Researcher: The target is a bacterial ribulose-phosphate 3-epimerase: MGKISPSMMCADFMNLGRVIEIFEKTGVDYLHIDIMDGHYVPNLTFGVDFCKALYENTSIPLDIHLMVEKPLFFAEIFSRFKGSIISFHPEVDYHPIRTIEIIKNSGCRAGIAIDPALPVSNFVHLFPQLDMVCIMTVNPGYSGQKLLPFCIDKIKETAGIVKDKRFNLEIEVDGNVSWKNLPVMMDAGADIFVAGTSSIFADGQDLEEAIKRFKRIIGGTDG

The starting design is an 82-residue minibinder: SYTAEDPIARALKVILKADARGSPDRVATLVRRLFKVVRAESKRTGESIEDIVRRVAAEEPEISQEFLDKVLAQLRALEAAQ

Where does it sit?

Modeller: Mainly against target residues E21 to V28 and L54 to P61. From binder helix 1, R10 hydrogen-bonds to the backbone of target Y55, T58 and I60, while V14, K17 and R21 meet target N57. From helix 2, R26, T29, L30 and R33 surround target E24. Binder Y2 lies against target K82, G83 and G107. All structures and effects here come from computation, with no experiment behind them.

Researcher: Each step alters the parent, the best design so far. What do S1I, V14G and L30Y do together?

Modeller: S1 grazes target K82, V14 rests on N57 and T58, and L30 on E24. The variant is much less likely to bind, by the model, and has no reliable pose. Glycine may loosen the helix and tyrosine may crowd the interface, but their effects can't be separated.

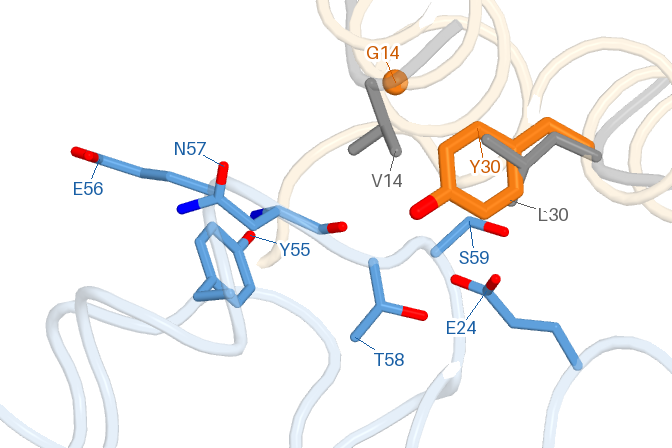
V14G and L30Y overlaid on the parent's pose near target E24 and Y55 to S59, with old side chains gray, new ones orange and target residues blue. In every panel, a dashed line is a polar contact in that particular model; the discussion ignores those that don't recur across predictions.

Researcher: What about P7D, in helix 1?

Modeller: P7 has no stable contact with the target. The model makes this variant more likely to bind, so it becomes the parent. D7 has none either. Aspartate often suits the start of a helix, so the benefit may lie in the binder's own fold.

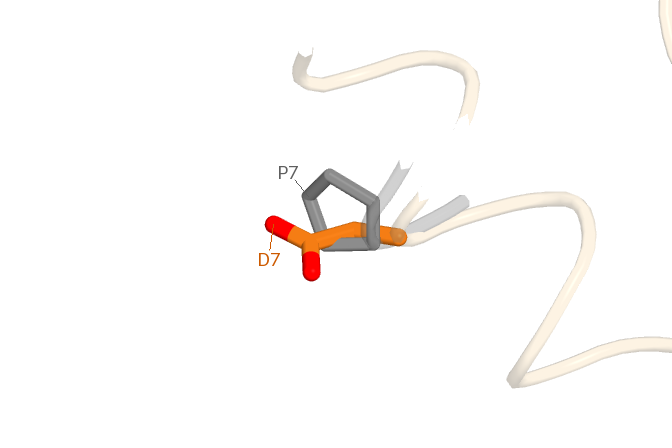
P7D, with no target residue close enough to draw.

Researcher: And Y2S, in the opening loop?

Modeller: Y2 lies against target K82 and G83. With serine, binding is less likely by the model, and the parent stays. S2 keeps no steady contact, probably because it is too short to cover the surface the ring does.

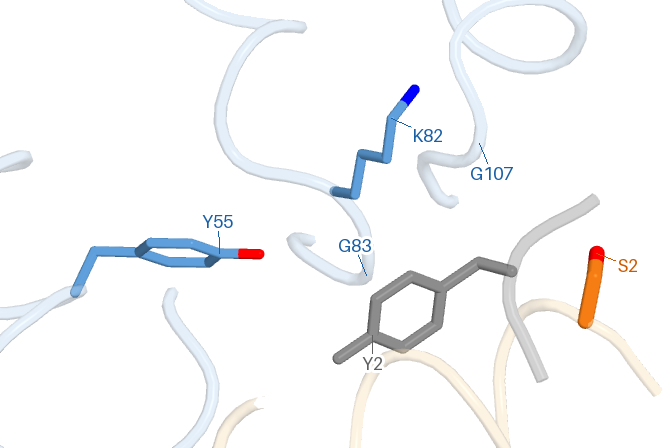
Y2S beside target Y55, K82, G83 and G107.

Researcher: How does A20L fare?

Modeller: A20, in helix 1, makes no lasting target contact. Leucine leaves the design more likely to bind, by the model, and is carried forward. It doesn't engage the target either, so the contacts offer no explanation.

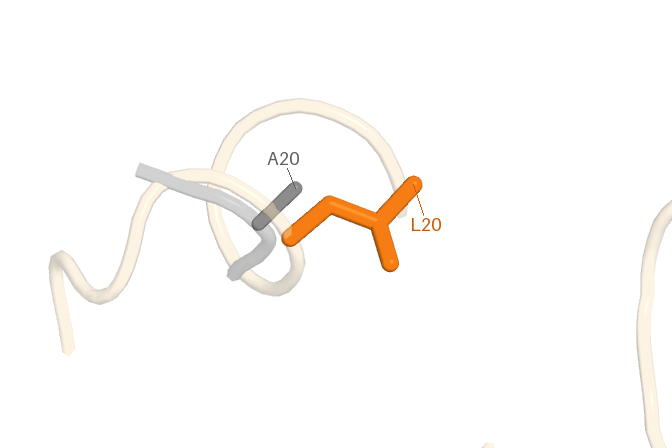
A20L, with no target residue within drawing range.

Researcher: Suppose Y2F, V14A and K17F come together.

Modeller: Y2 covers target K82, G83 and G107, V14 sits on N57 and T58, and K17 brushes E56 and N57. Predicted binding becomes far less likely, and no dependable pose emerges. As in the first step, V14 shrinks and the pose is lost, which suggests its bulk matters, though other substitutions accompany it both times.

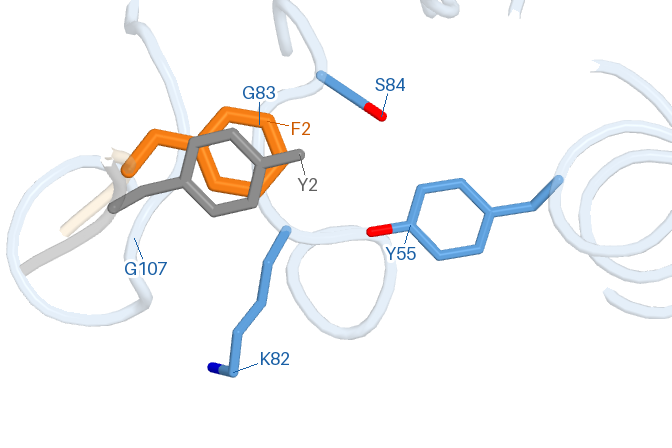
Y2F overlaid on the parent's pose, near target Y55, K82, G83, S84 and G107.

Researcher: What does L30N do alone?

Modeller: L30 packs against target E24. This variant is much less likely to bind, by the model, even though N30 hydrogen-bonds to E24. Elsewhere, binder S1 gains a bond to K104, Y2 trades K82 and G107 for R109, and R10 trades a backbone bond to S59 for one to I60. Leucine's nonpolar packing is probably worth more than the new bond, and asparagine also suits helices less well.

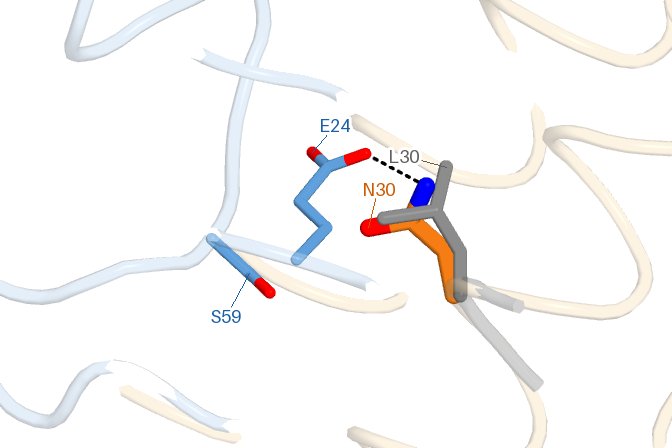
L30N beside target E24 and S59.

Researcher: What happens with A4P, S23R and Q82S?

Modeller: None of these binder residues holds a target contact in the parent. The model rates the trio more likely to bind, and all three are kept. R23, in the loop before helix 2, forms a salt bridge with target E21, while P4 and S82 stay clear. The S1 and Y2 shifts and R10's bond to I60 recur here, and T29 leaves K25. The bridge may help, but it isn't isolated.

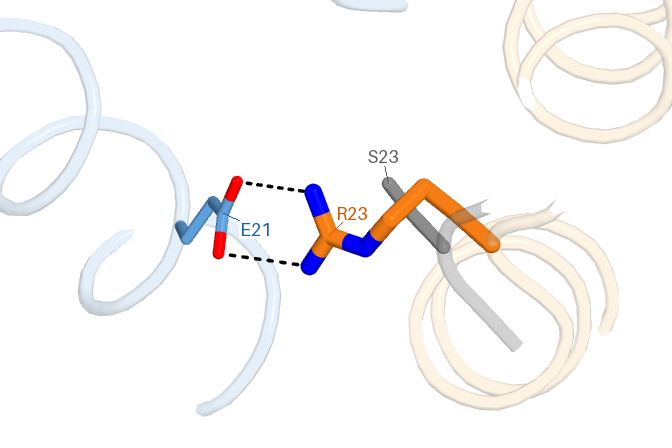
S23R beside target E21.

Researcher: And T3N, D7N, R23K and S82Q?

Modeller: R23 pairs with target E21, D7 skims G83 and R109, and binder T3 and S82 have no steady partner. The variant is about as likely to bind, by the model, so the parent stands. N7 skims K82 and G83, and K23 loses the salt bridge. That bridge seems dispensable, unless another substitution compensates.

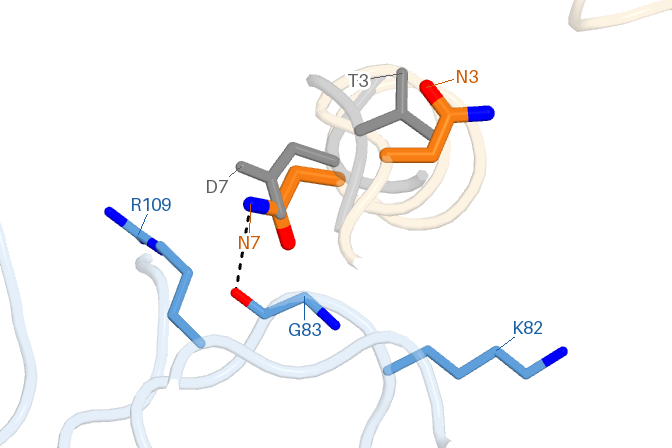
D7N and T3N, with target K82, G83 and R109.

Researcher: What about R33Q, in helix 2?

Modeller: R33 leans on target E24 and hydrogen-bonds to the backbone of E24 and V28. Glutamine makes binding less likely, by the model, and isn't kept. Q33 retains the E24 contacts and bonds to S59, but loses V28, while binder K17 loses a backbone bond to E56. Arginine's reach and charge probably fit these backbone oxygens better.

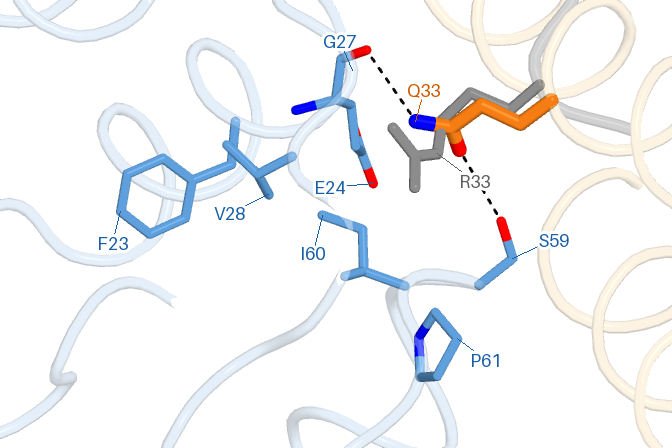
R33Q among target F23, E24, G27, V28 and S59 to P61.

Researcher: How do K13R, D25K and I49V compare?

Modeller: These binder positions, in helices 1, 2 and 3, have no stable target contacts. The predicted likelihood of binding hardly moves, and the parent stays. R13 just reaches target Y55, the others stay clear, and K17 again loses its E56 bond. Extra positive charge apparently isn't enough in itself.

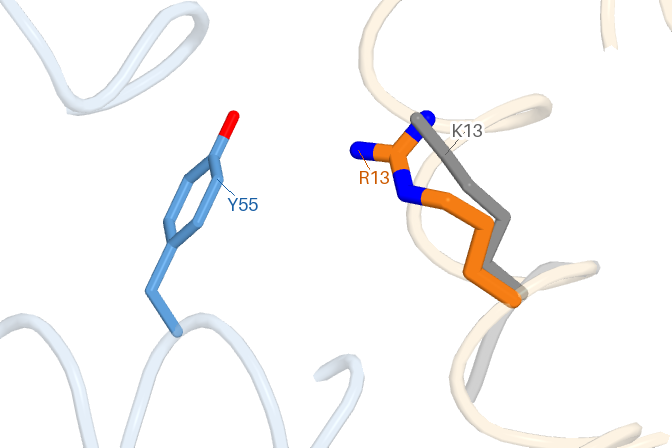
K13R near target Y55.

Researcher: What do T3N, L16R, A40K and Q74R give?

Modeller: None of the old side chains steadily touches the target. Together they make a design more likely to bind, by the model, and it becomes the parent. The new side chains also stay off the target, although binder D6 now packs against K82. The contacts don't show which substitution is responsible.

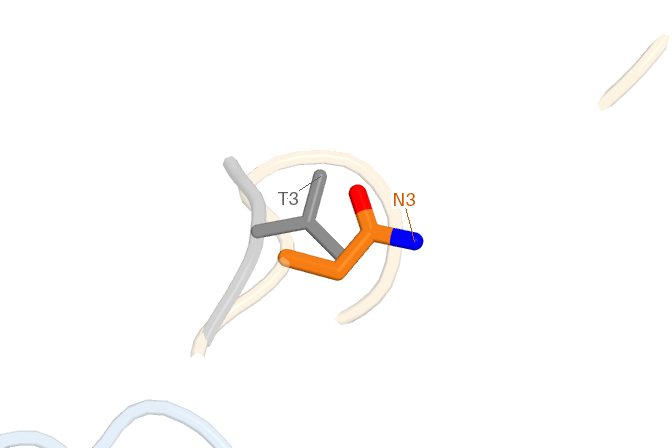
T3N, with no target residue near enough to show.

Researcher: And if R16L restores the leucine?

Modeller: R16 has no regular target partner. By the model, the revertant is about equally likely to bind, so R16 stays. L16 has no partner either, though binder R21 picks up a hydrogen bond to N57. The previous gain therefore probably comes from the other substitutions in that step.

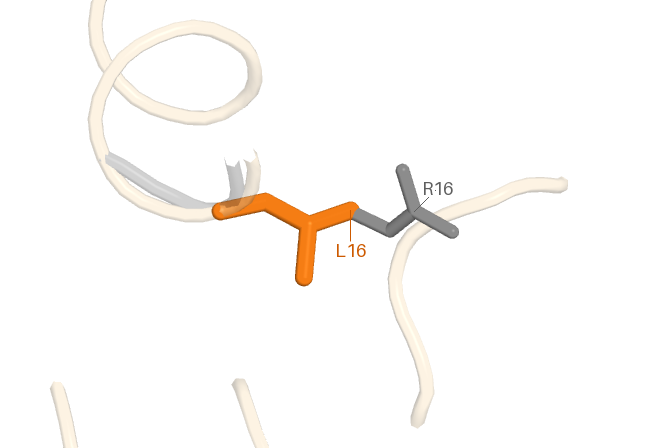
R16L, with no target residue close enough to appear.

Researcher: What does R26E do?

Modeller: R26 forms a salt bridge with target E24, lies against E21 and bonds to the N57 backbone. The model finds the variant far less likely to bind. E26 puts negative charge beside both E21 and E24, so repulsion probably replaces attraction. Binder R23 loses its bridge and K17 its E56 bond, although R21 gains a bond to N57.

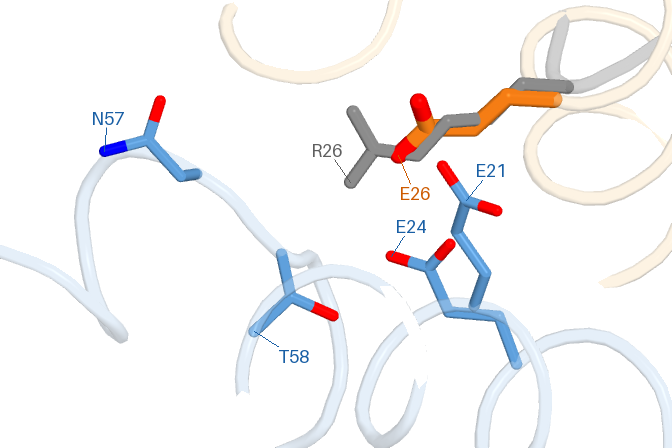
R26E with target E21, E24, N57 and T58.

Researcher: Take R10L, R23E, R26K and L30P together.

Modeller: R10 bonds to the backbone of target Y55, T58, S59 and I60, R23 pairs with E21, and R26 and L30 both meet E24. Binding is much less likely, by the model, with no trustworthy pose. Leucine can't make R10's side-chain hydrogen bonds, E23 could repel E21, and proline could break helix 2. No single cause can be assigned.

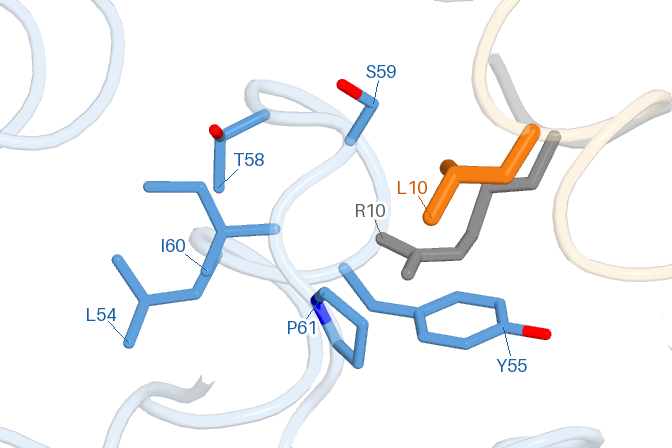
R10L overlaid on the parent's pose, near target L54, Y55 and T58 to P61.

Researcher: What about S1V, K17R, R26L and T29F?

Modeller: S1 bonds backbone to backbone with target K104, K17 bonds to E56 and N57, R26 engages E21, E24 and N57, and T29 rests on E24. This set is far less likely to bind, by the model. V1 keeps its bond, R17 holds only E56, F29 covers E24 and K25, and L26 merely packs against E24. R33 swaps its E24 backbone bond and packing for a salt bridge and contact with S59 and I60, and R10 loses its S59 bond. Losing R26 is a plausible cause, given R26E, but isn't isolated here.

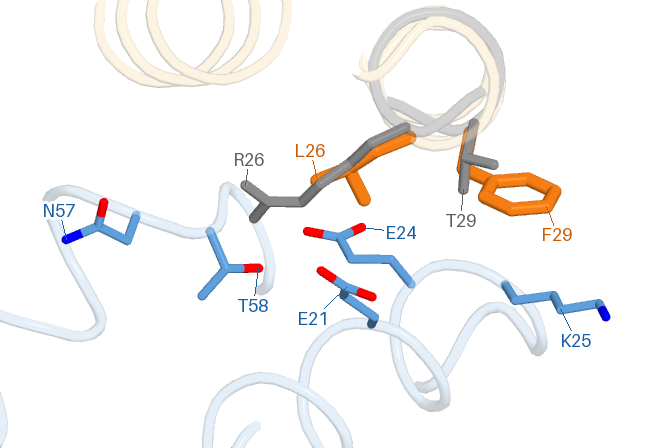
R26L and T29F with target E21, E24, K25, N57 and T58.

Researcher: Which design comes out best overall?

Modeller: The current parent, with T3N, A4P, P7D, L16R, A20L, S23R, A40K, Q74R and Q82S: SYNPEDDIARALKVIRKADLRGRPDRVATLVRRLFKVVRKESKRTGESIEDIVRRVAAEEPEISQEFLDKVLARLRALEAAS

By the model, it is far more likely to bind than the start. Its interface is confidently predicted and includes binder K36 against target D222 and G223.

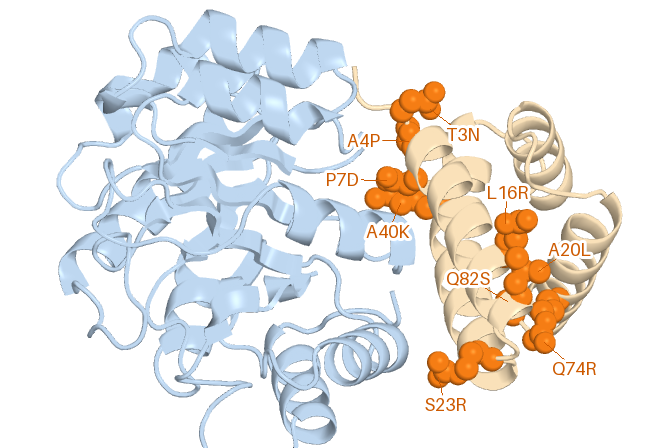
The whole complex, with the target pale blue, the binder pale orange and side chains that differ from the start as orange spheres.

Researcher: So what does this target want from a binder?

Modeller: The predictions favor arginine at binder position 26, facing acidic E21 and E24, leucine at 30 packing against E24, arginine at 33 reaching the E24 and V28 backbone, and a large side chain such as tyrosine at 2, near G83. Single substitutions support each of these. Contacts and combined substitutions also favor R10 against the backbone from Y55 to I60, and valine's bulk at 14 against N57 and T58. The predicted gains come with these anchors intact, mostly from positions off the interface. Avoid negative charge at 26, a small polar residue at 2 or 30, and a shorter, neutral one at 33.